The target was the RNA polymerase subunit sigma-70 from an unclassified Candidatus Latescibacteria bacterium, or possibly one domain of that protein. Its binding site was mostly helical surface, rich in acidic side chains interspersed with hydrophobic ones, and the binder was a 63-residue minibinder.

Target sequence: MTISKDDRETFERMVDKYEKPIFNVVFRMVNDYEDAMDITQTTFVKAYENLHRYDPTHKFFSWLYKIAVNESLNHINKRKRSARLNRDFALGQKTPDEYFTQSETAEQIQDGLMALKFDYRVVVILRHFLSFSYREISEILGIPEKTTKSRLYTGRQQLRDVLVRQGYAR

Starting binder sequence: MSVEELVRIVVDFINEKISSGEISPEEAIKLMKLAYKILKSSDSGDKRKVRRQLWRLLRFLLS

A model of the two together, with the target as the first chain:
């Protein structure tokens, strides 16, 4: 497929601006560096295939983040199916110390996020780690703002409960 | 996503940069040869590594 100069430049700016933020949200969703790299790259390949749909004056981030969230969910569902087949596939541990180490608190929160169901995990990540507004989250997920608010309330409570049970909060 | 989808994107960018005059024909030949070498290595079955190499090449073209 031949790409126009305008579409090429749009894609260049999109990758330059969003690759790191997209990787960060995906990593928090799936908690595996290599899987997050794959999902991030797939996200941008899908964005490239649909560039002609974009108005450069609009917010690219909502559609791009929607792709990233959907690909993260697809990955999680695929991994659940594989885990059932293998039964003992619990080796999703980090590779030893080859990337920037976050604080112990940040790791504790990440563990708590992984305990949440996807629908709650995603709204908590988008709101509290990416600082999106309720309206922006609703646009990304394709859900009403009332649903976003409800899921955030429940998601925050579930995260707090998990962190309390694990001894990290009161 | 497949190795082939990434190669197509890399080739699209090389071709557009030739047409715009941003790279010389000599540079384009070197980049096409590199993309082909990376694609050929996918026959060994390490497709994740190949995708990482192709992504790095694409990031170079975007810089």
């Amino acid at each position: 497929m031949t790409i126009s100069k305008d579409d090429r430049e749009t894609f260049e700016r999109m990758v330059d601006k969003y690759e790191k933020p997209i990787f960060n949200v995906v990593f928090r969703m799936v908690n595996d560096y290599e899987d997050a790299m794959d999902i991030t790259q797939t996200t941008f390949v899908k964005a490239y295939e649909n560039l002609h749909r974009y108005d450069p004056t609009h917010k690219f981030f909502s559609w791009l983040y929607k792709i990233a969230v959907n690909e993260s969910l697809n990955h999680i569902n695929k991994r659940k199916r594989s885990a059932r087949l293998n039964r003992d596939f619990a080796l999703g541990q980090k590779t030893p110390d080859e990337y920037f180490t976050q604080s112990e608190t940040a790791e504790q929160i990440q563990d708590g996020l992984m305990a949440l169901k996807f629908d709650y995990r995603v709204v908590v990540i988008l709101r509290h780690f990416l600082s999106f507004s309720y309206r922006e989250i609703s646009e990304i997920l394709g859900i009403p703002e009332k649903t976003t608010k409800s899921r955030l309330y429940t998601g925050r409570q579930q995260l707090r409960d998990v962190l309390v049970r694990q001894g990290y909060a009161r | 996503m497949s190795v082939e989808e990434l190669v197509r994107i890399v080739v699209d960018f090389i071709n557009e940069k030739i047409s715009s005059g941003e790279i010389s024909p000599e540079e384009a030949i070197k980049l096409m040869k590199l993309a082909y070498k990376i694609l050929k290595s996918s026959d060994s079955g390490d497709k994740r590594k190949v995708r990482r190499q192709l992504w790095r090449l694409l990031r170079f073209l975007l810089s």

All structures and outcomes here were computed, not measured, with effects on binding inferred from how the interfaces of predicted complexes scored.

At the start, the binder's first helix lay along target Ile3, Arg8, Val45 and Tyr48, while its third helix faced target Val15, Glu19 and the stretch from Glu34 to Phe44. Each trial made one or more replacements in the incumbent, the best design up to that point, and was compared with it.

Trial 1, Pro25Asp, was predicted to bind more weakly. This position in the binder's second helix made no lasting contact with the target as either proline or aspartate, so the contacts did not explain the loss. The starting design remained the incumbent.

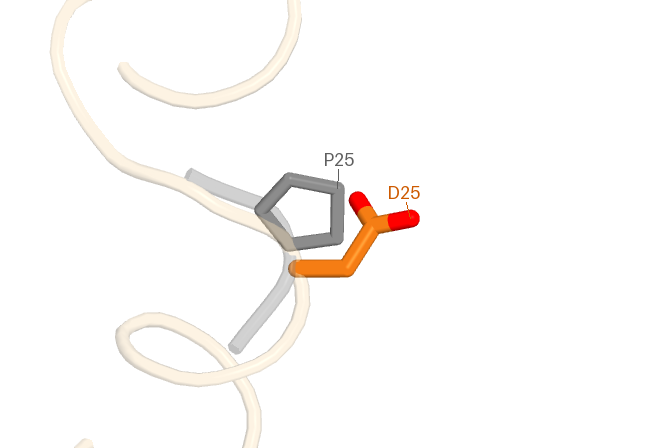
Pro25Asp, with the old side chain gray and the new one orange; target residues, blue in these close-ups, are too distant to appear. Throughout, dashed lines are the polar contacts of just the one model drawn; the description keeps to bonds found in a majority of the models.

Trial 2 paired Arg48Gln with Leu58Pro, both in the third helix, and was far inferior by the score. Arg48 had rested against target Glu34 and formed salt bridges with Asp35 and Asp38, whereas Leu58 had only grazed target Phe11. The variant could not be placed reliably on the target. Glutamine lacks the charge for salt bridges, and proline tends to break helices, so either replacement could have been responsible.

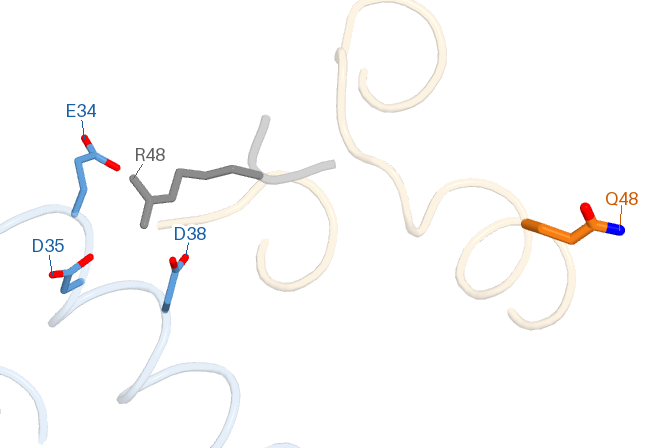
Arg48Gln overlaid on the incumbent's pose, with target Glu34, Asp35 and Asp38.

In trial 3, Glu22Lys left predicted binding essentially unchanged. Glu22, in a binder loop, had formed a salt bridge with target Arg8, and the lysine found no lasting partner. Binder Glu16 also lost its bridge to Arg8, while binder Lys17 gained one to target Glu12. The charges may have rearranged into an equally acceptable pattern. The replacement was not kept.

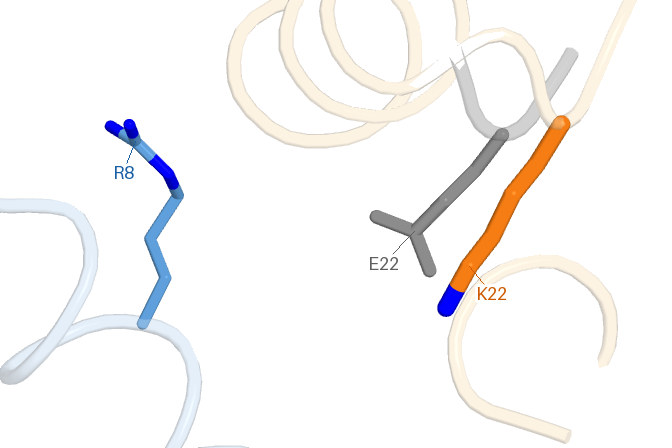
Glu22Lys beside target Arg8.

With Arg52Ser in trial 4, the modelled interaction got weaker. From the third helix, Arg52 had formed salt bridges with target Glu34 and Asp38, hydrogen-bonded to Gln41 and the Glu34 backbone, and lain against Met37. Serine merely brushed Gln41, presumably lacking both the reach and the charge to serve this acidic patch.

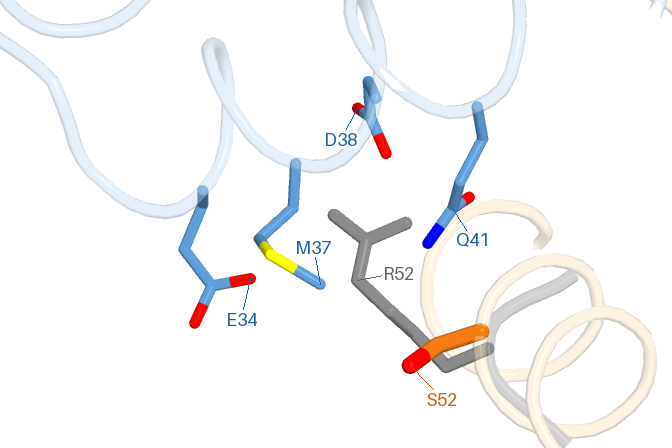
Arg52Ser with target Glu34, Met37, Asp38 and Gln41.

Trial 5, Trp55Gln, was predicted to diminish binding greatly. Trp55, in the third helix, had nestled against target Val15, Glu19, Gln41 and Phe44 and hydrogen-bonded to Glu19. With glutamine there was no trustworthy model of the complex. An amide can donate a hydrogen bond, but it probably could not stand in for the broad indole ring.

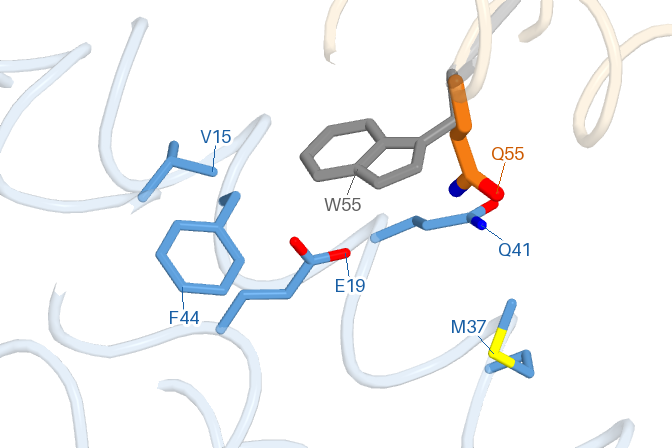
Trp55Gln overlaid on the incumbent's pose, with target Val15, Glu19, Gln41 and Phe44.

Trial 6 tried Trp55Lys, which was predicted to bind far more weakly. The binder's placement was again uncertain. Lysine could in principle pair with target Glu19, but its thin, flexible chain seemed a poor substitute for a ring covering Val15 and Phe44.

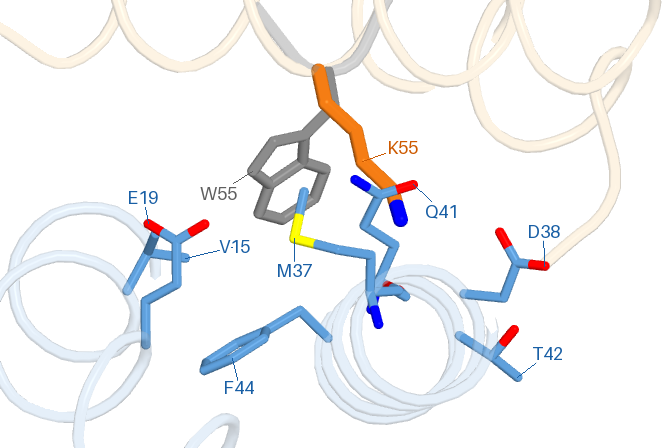
Trp55Lys overlaid on the incumbent's pose, with target residues including Val15, Glu19, Asp38 and Phe44.

Trp55Ile, in trial 7, was far inferior by the score. It too gave no dependable pose, so hydrophobicity alone was evidently not enough. Taken together, the replacements at this position suggested a need for tryptophan's size and flat shape, perhaps along with its hydrogen bond to target Glu19.

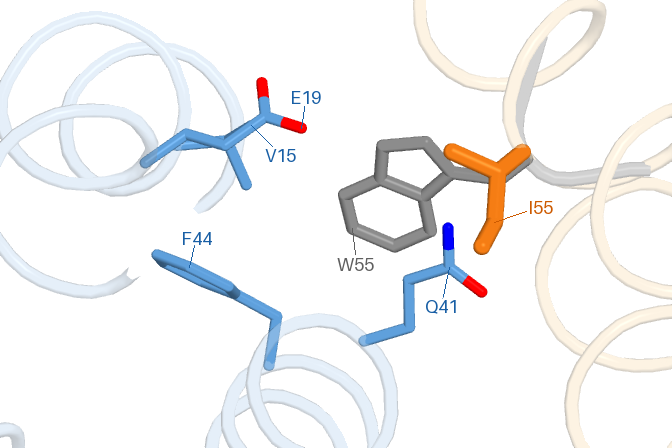
Trp55Ile overlaid on the incumbent's pose, with target Val15, Glu19, Gln41 and Phe44.

In trial 8, Arg51Glu made the modelled interaction much weaker. Arg51, in the third helix, had only skimmed target Asp38 and Gln41, yet the variant had no well-defined place on the target. The likely cause was a negative charge introduced beside Asp38. Even a residue that makes little contact can sit where some chemistries are unwelcome.

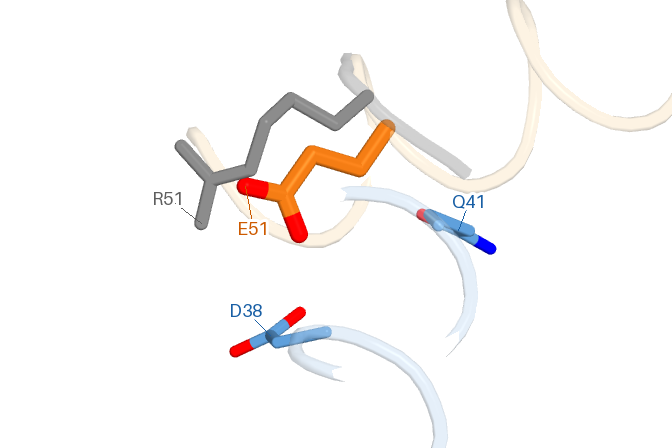
Arg51Glu overlaid on the incumbent's pose, with target Asp38 and Gln41.

Trial 9, Ser2Ile, was predicted to boost binding. Ser2, at the start of the first helix, had made no persistent contact, whereas isoleucine settled against target Thr42 and Val45, and binder Met1 withdrew from them and from Gln41. Binder Glu5 also came to touch target Val45, and binder Arg51 to touch Asp38. A branched hydrophobic side chain held on a helix plausibly covered this surface better than a terminal methionine. This variant became the incumbent.

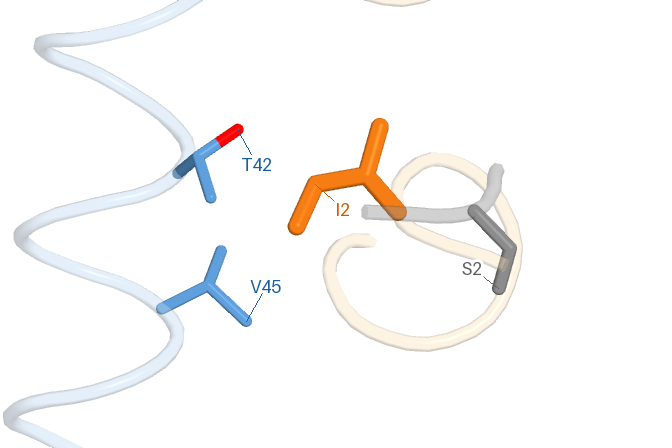
Ser2Ile with target Thr42 and Val45.

Trial 10 introduced Arg52Thr, and the design was predicted to bind much more weakly. In place of the arginine's network with target Glu34, Met37, Asp38 and Gln41, there was no reliable pose at all. Like serine, threonine is short and uncharged, and it probably could not reach across to the acidic side chains.

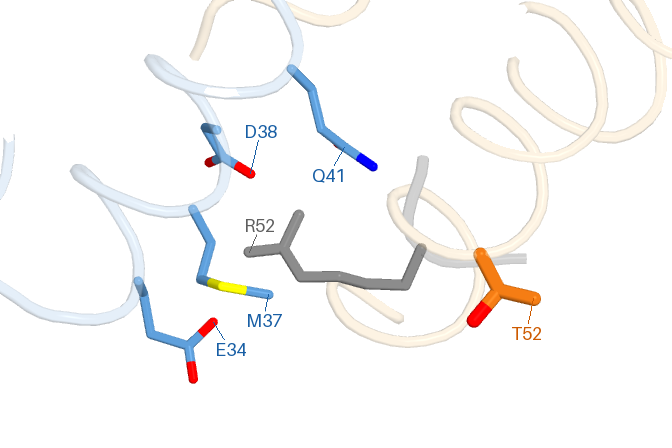
Arg52Thr with target Glu34, Met37, Asp38 and Gln41.

With Glu5Arg in trial 11, the modelled interaction got stronger. Glu5, in the first helix, had lain against target Val45 with its negative charge close to that of Glu49. Arginine kept the Val45 contact and formed a salt bridge with Glu49. Turning a repulsion into an attraction was the likely source of the gain, and Arg5 joined Ile2 in the incumbent.

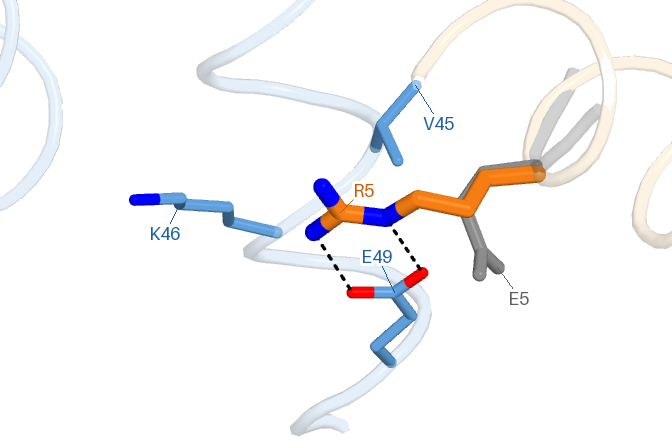
Glu5Arg with target Val45, Lys46 and Glu49.

Trial 12 combined Glu16Ala with Arg51Leu and was superior by the score. In the first helix, Glu16 had touched target Ile3, Lys5 and Arg8 and formed a salt bridge with Arg8; alanine kept only a nonpolar contact with Arg8. In this incumbent, Arg51 had a salt bridge to target Asp38 and hydrogen bonds to its backbone and to Thr42, while leucine simply leaned on Asp38 and Gln41. Elsewhere, binder Leu62 gained contact with target Phe11, and binder Arg5 lost contact with Val45.

The design therefore improved while giving up salt bridges. Exposed ion pairs can be worth little because water competes for the charges, and both alanine and leucine suit helices. Neither replacement was tested alone, so neither could be given the credit, and both passed into the new incumbent.

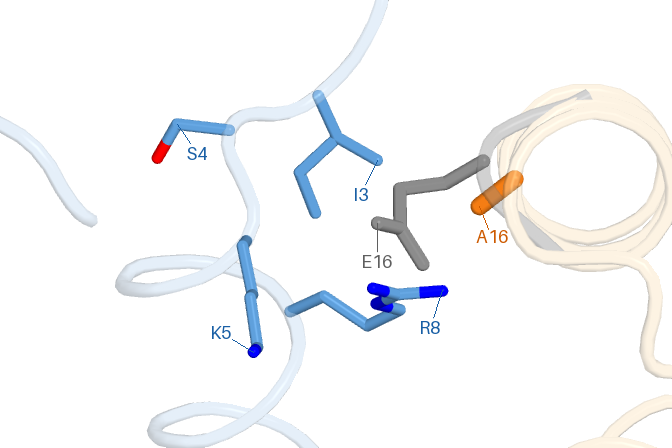
Glu16Ala with target Ile3, Ser4, Lys5 and Arg8.

Trial 13, Ile9Thr together with Arg59Gln, was predicted to diminish binding sharply. Ile9, in the first helix, had spanned target Val45 and Tyr48, but the smaller, more polar threonine reached only Tyr48. Arg59, in the third helix, had lain on target Val15 and formed a salt bridge with Glu19; glutamine managed only a hydrogen bond to Glu19. Both helices lost contact, and their shares of the damage could not be separated.

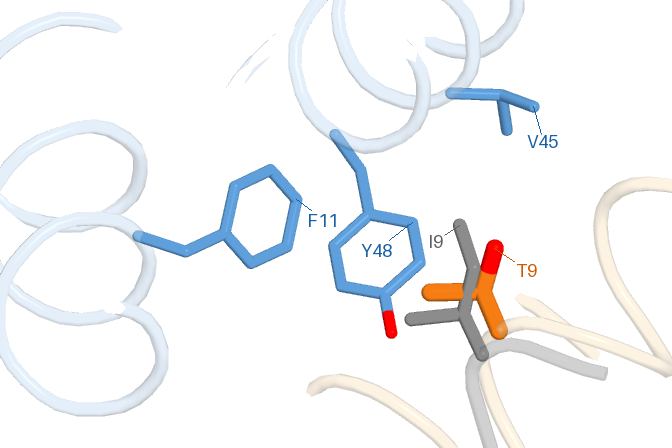
Ile9Thr with target Phe11, Val45 and Tyr48.

For Phe13Tyr with Arg48Gln, in trial 14, the modelled interaction was far weaker. Phe13, in the first helix, had sat among target Ile3, Arg8, Phe11, Glu12 and Tyr48. Tyrosine kept most of these neighbors and hydrogen-bonded to the Arg8 backbone, but lost Ile3. Gln48 hydrogen-bonded to target Asp38, where arginine had formed salt bridges with Asp35 and Asp38, and binder Leu51 came away from the target. Arg48Gln had now appeared in two much poorer designs, which cast suspicion on it without isolating it.

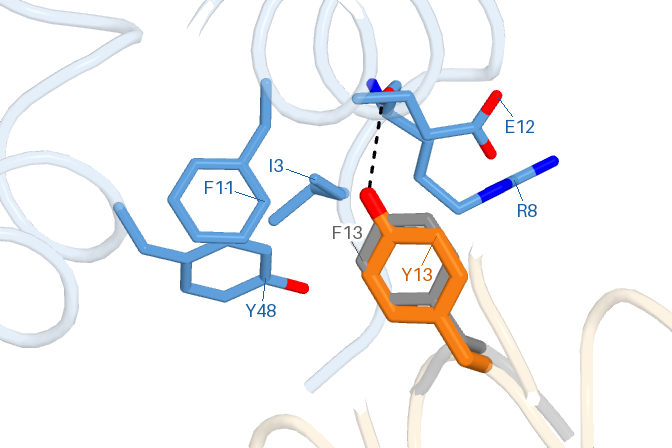
Phe13Tyr with target Ile3, Arg8, Phe11, Glu12 and Tyr48.

Trial 15 made the single replacement Arg59Ala, which was inferior by the score. Alanine kept neither the contact with target Val15 nor the salt bridge to Glu19. Arginine apparently suited this spot by offering a long hydrocarbon stem to the valine and a charged tip to the glutamate, a combination that glutamine had also lacked.

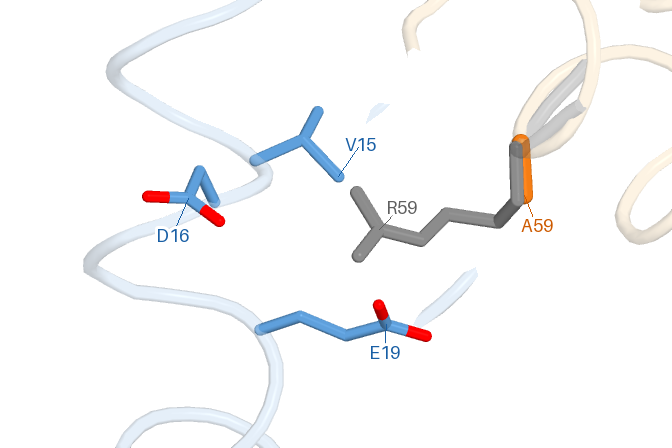
Arg59Ala with target Val15, Asp16 and Glu19.

In trial 16, Leu6Arg was predicted to bind far more weakly. Leu6, in the first helix, had rested on target Val45. Arginine hydrogen-bonded to target Gln41 instead, while binder Ile2 lost its hold on Thr42 and Val45 and binder Ala16 parted from Arg8. A long, charged side chain probably disturbed the seating of the helix on this hydrophobic patch. Arginine had helped at neighboring position 5, but there it had an acidic partner.

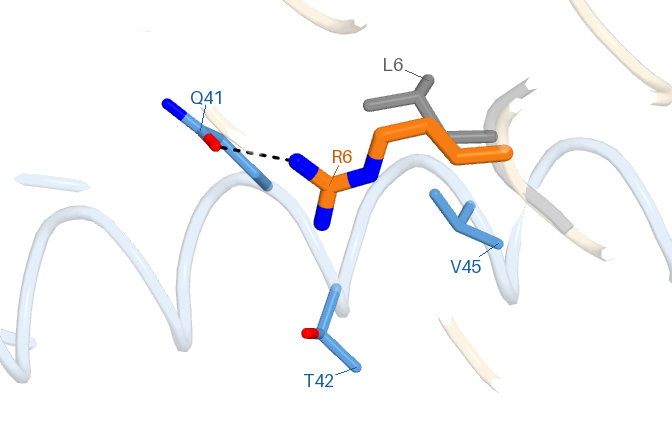
Leu6Arg with target Gln41, Thr42 and Val45.

Leu62Glu, in trial 17, was predicted to diminish binding severely. Near the end of the third helix, Leu62 had fitted against target Phe11, Glu12 and Val15, and the glutamate variant could not be positioned with confidence. A carboxylate there would probably be both poorly solvated among the hydrophobic residues and repelled by Glu12.

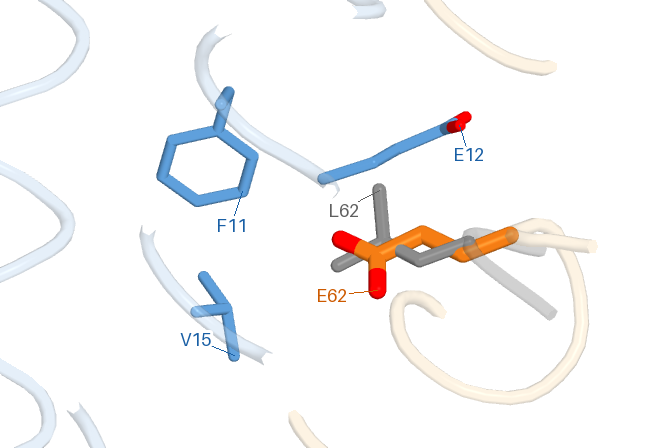
Leu62Glu with target Phe11, Glu12 and Val15.

Trial 18 repeated Arg52Ser on the current incumbent and was far inferior by the score. Serine again gave up the arginine's network for a glancing contact with target Gln41, and binder Leu51 lost contact with Asp38, although binder Arg48 pressed onto it. The penalty was larger than in trial 4, possibly because Arg51 was no longer present to help offset the target's negative charge.

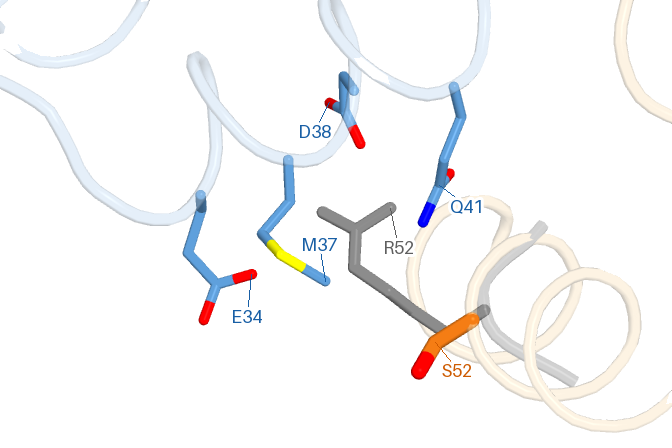
Arg52Ser with target Glu34, Met37, Asp38 and Gln41.

With Arg52Glu in trial 19, the modelled interaction got much weaker. Glutamate only grazed target Gln41, and binder Leu51 separated from Asp38 and Gln41, though binder Arg5 regained contact with Val45. Like serine and threonine, glutamate could not supply a positive charge to target Glu34 and Asp38, and it presumably repelled them as well.

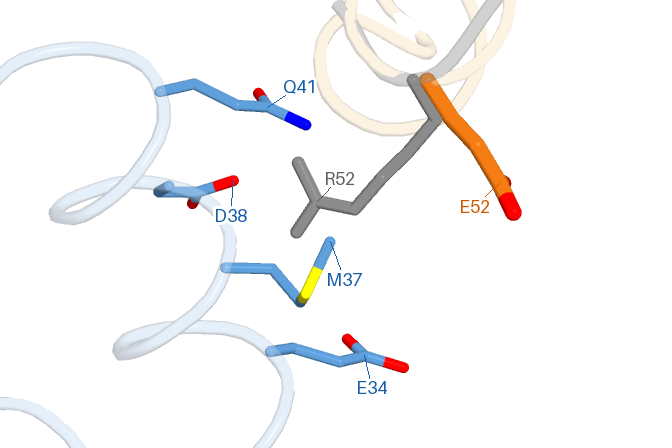
Arg52Glu with target Glu34, Met37, Asp38 and Gln41.

The best design overall was the one from trial 12, carrying Ser2Ile, Glu5Arg, Glu16Ala and Arg51Leu. It was predicted to bind far more tightly than the starting design, with a confidently modelled interface.

Final binder sequence: MIVERLVRIVVDFINAKISSGEISPEEAIKLMKLAYKILKSSDSGDKRKVLRQLWRLLRFLLS

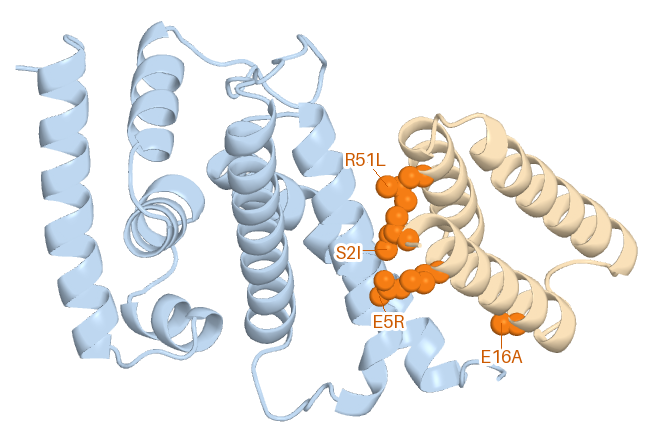
The whole final complex, with the target pale blue, the binder pale orange and the side chains that differ from the start as orange spheres.

On the binder's third helix, the predictions favored tryptophan at position 55 against target Val15, Glu19 and Phe44, arginine at 52 for Glu34 and Asp38, arginine at 59 for Val15 and Glu19, and leucine at 62 beside Phe11 and Val15. On the first helix, they favored hydrophobic side chains at 2 and 6 around target Val45, and a positive charge at 5 opposite Glu49. Keeping binder Ile9, Phe13 and Arg48, and adopting Ala16 and Leu51, also agreed with the predictions, although those choices were tested only in pairs.

The predictions disfavored acidic side chains at binder positions 5, 51, 52 and 62, all near acidic target residues, as well as smaller substitutes for Trp55, Arg52 or Arg59 and an arginine at position 6. Overall, they favored a binder that covered the target's hydrophobic patches closely and placed long, positive side chains where they could reach an acidic partner.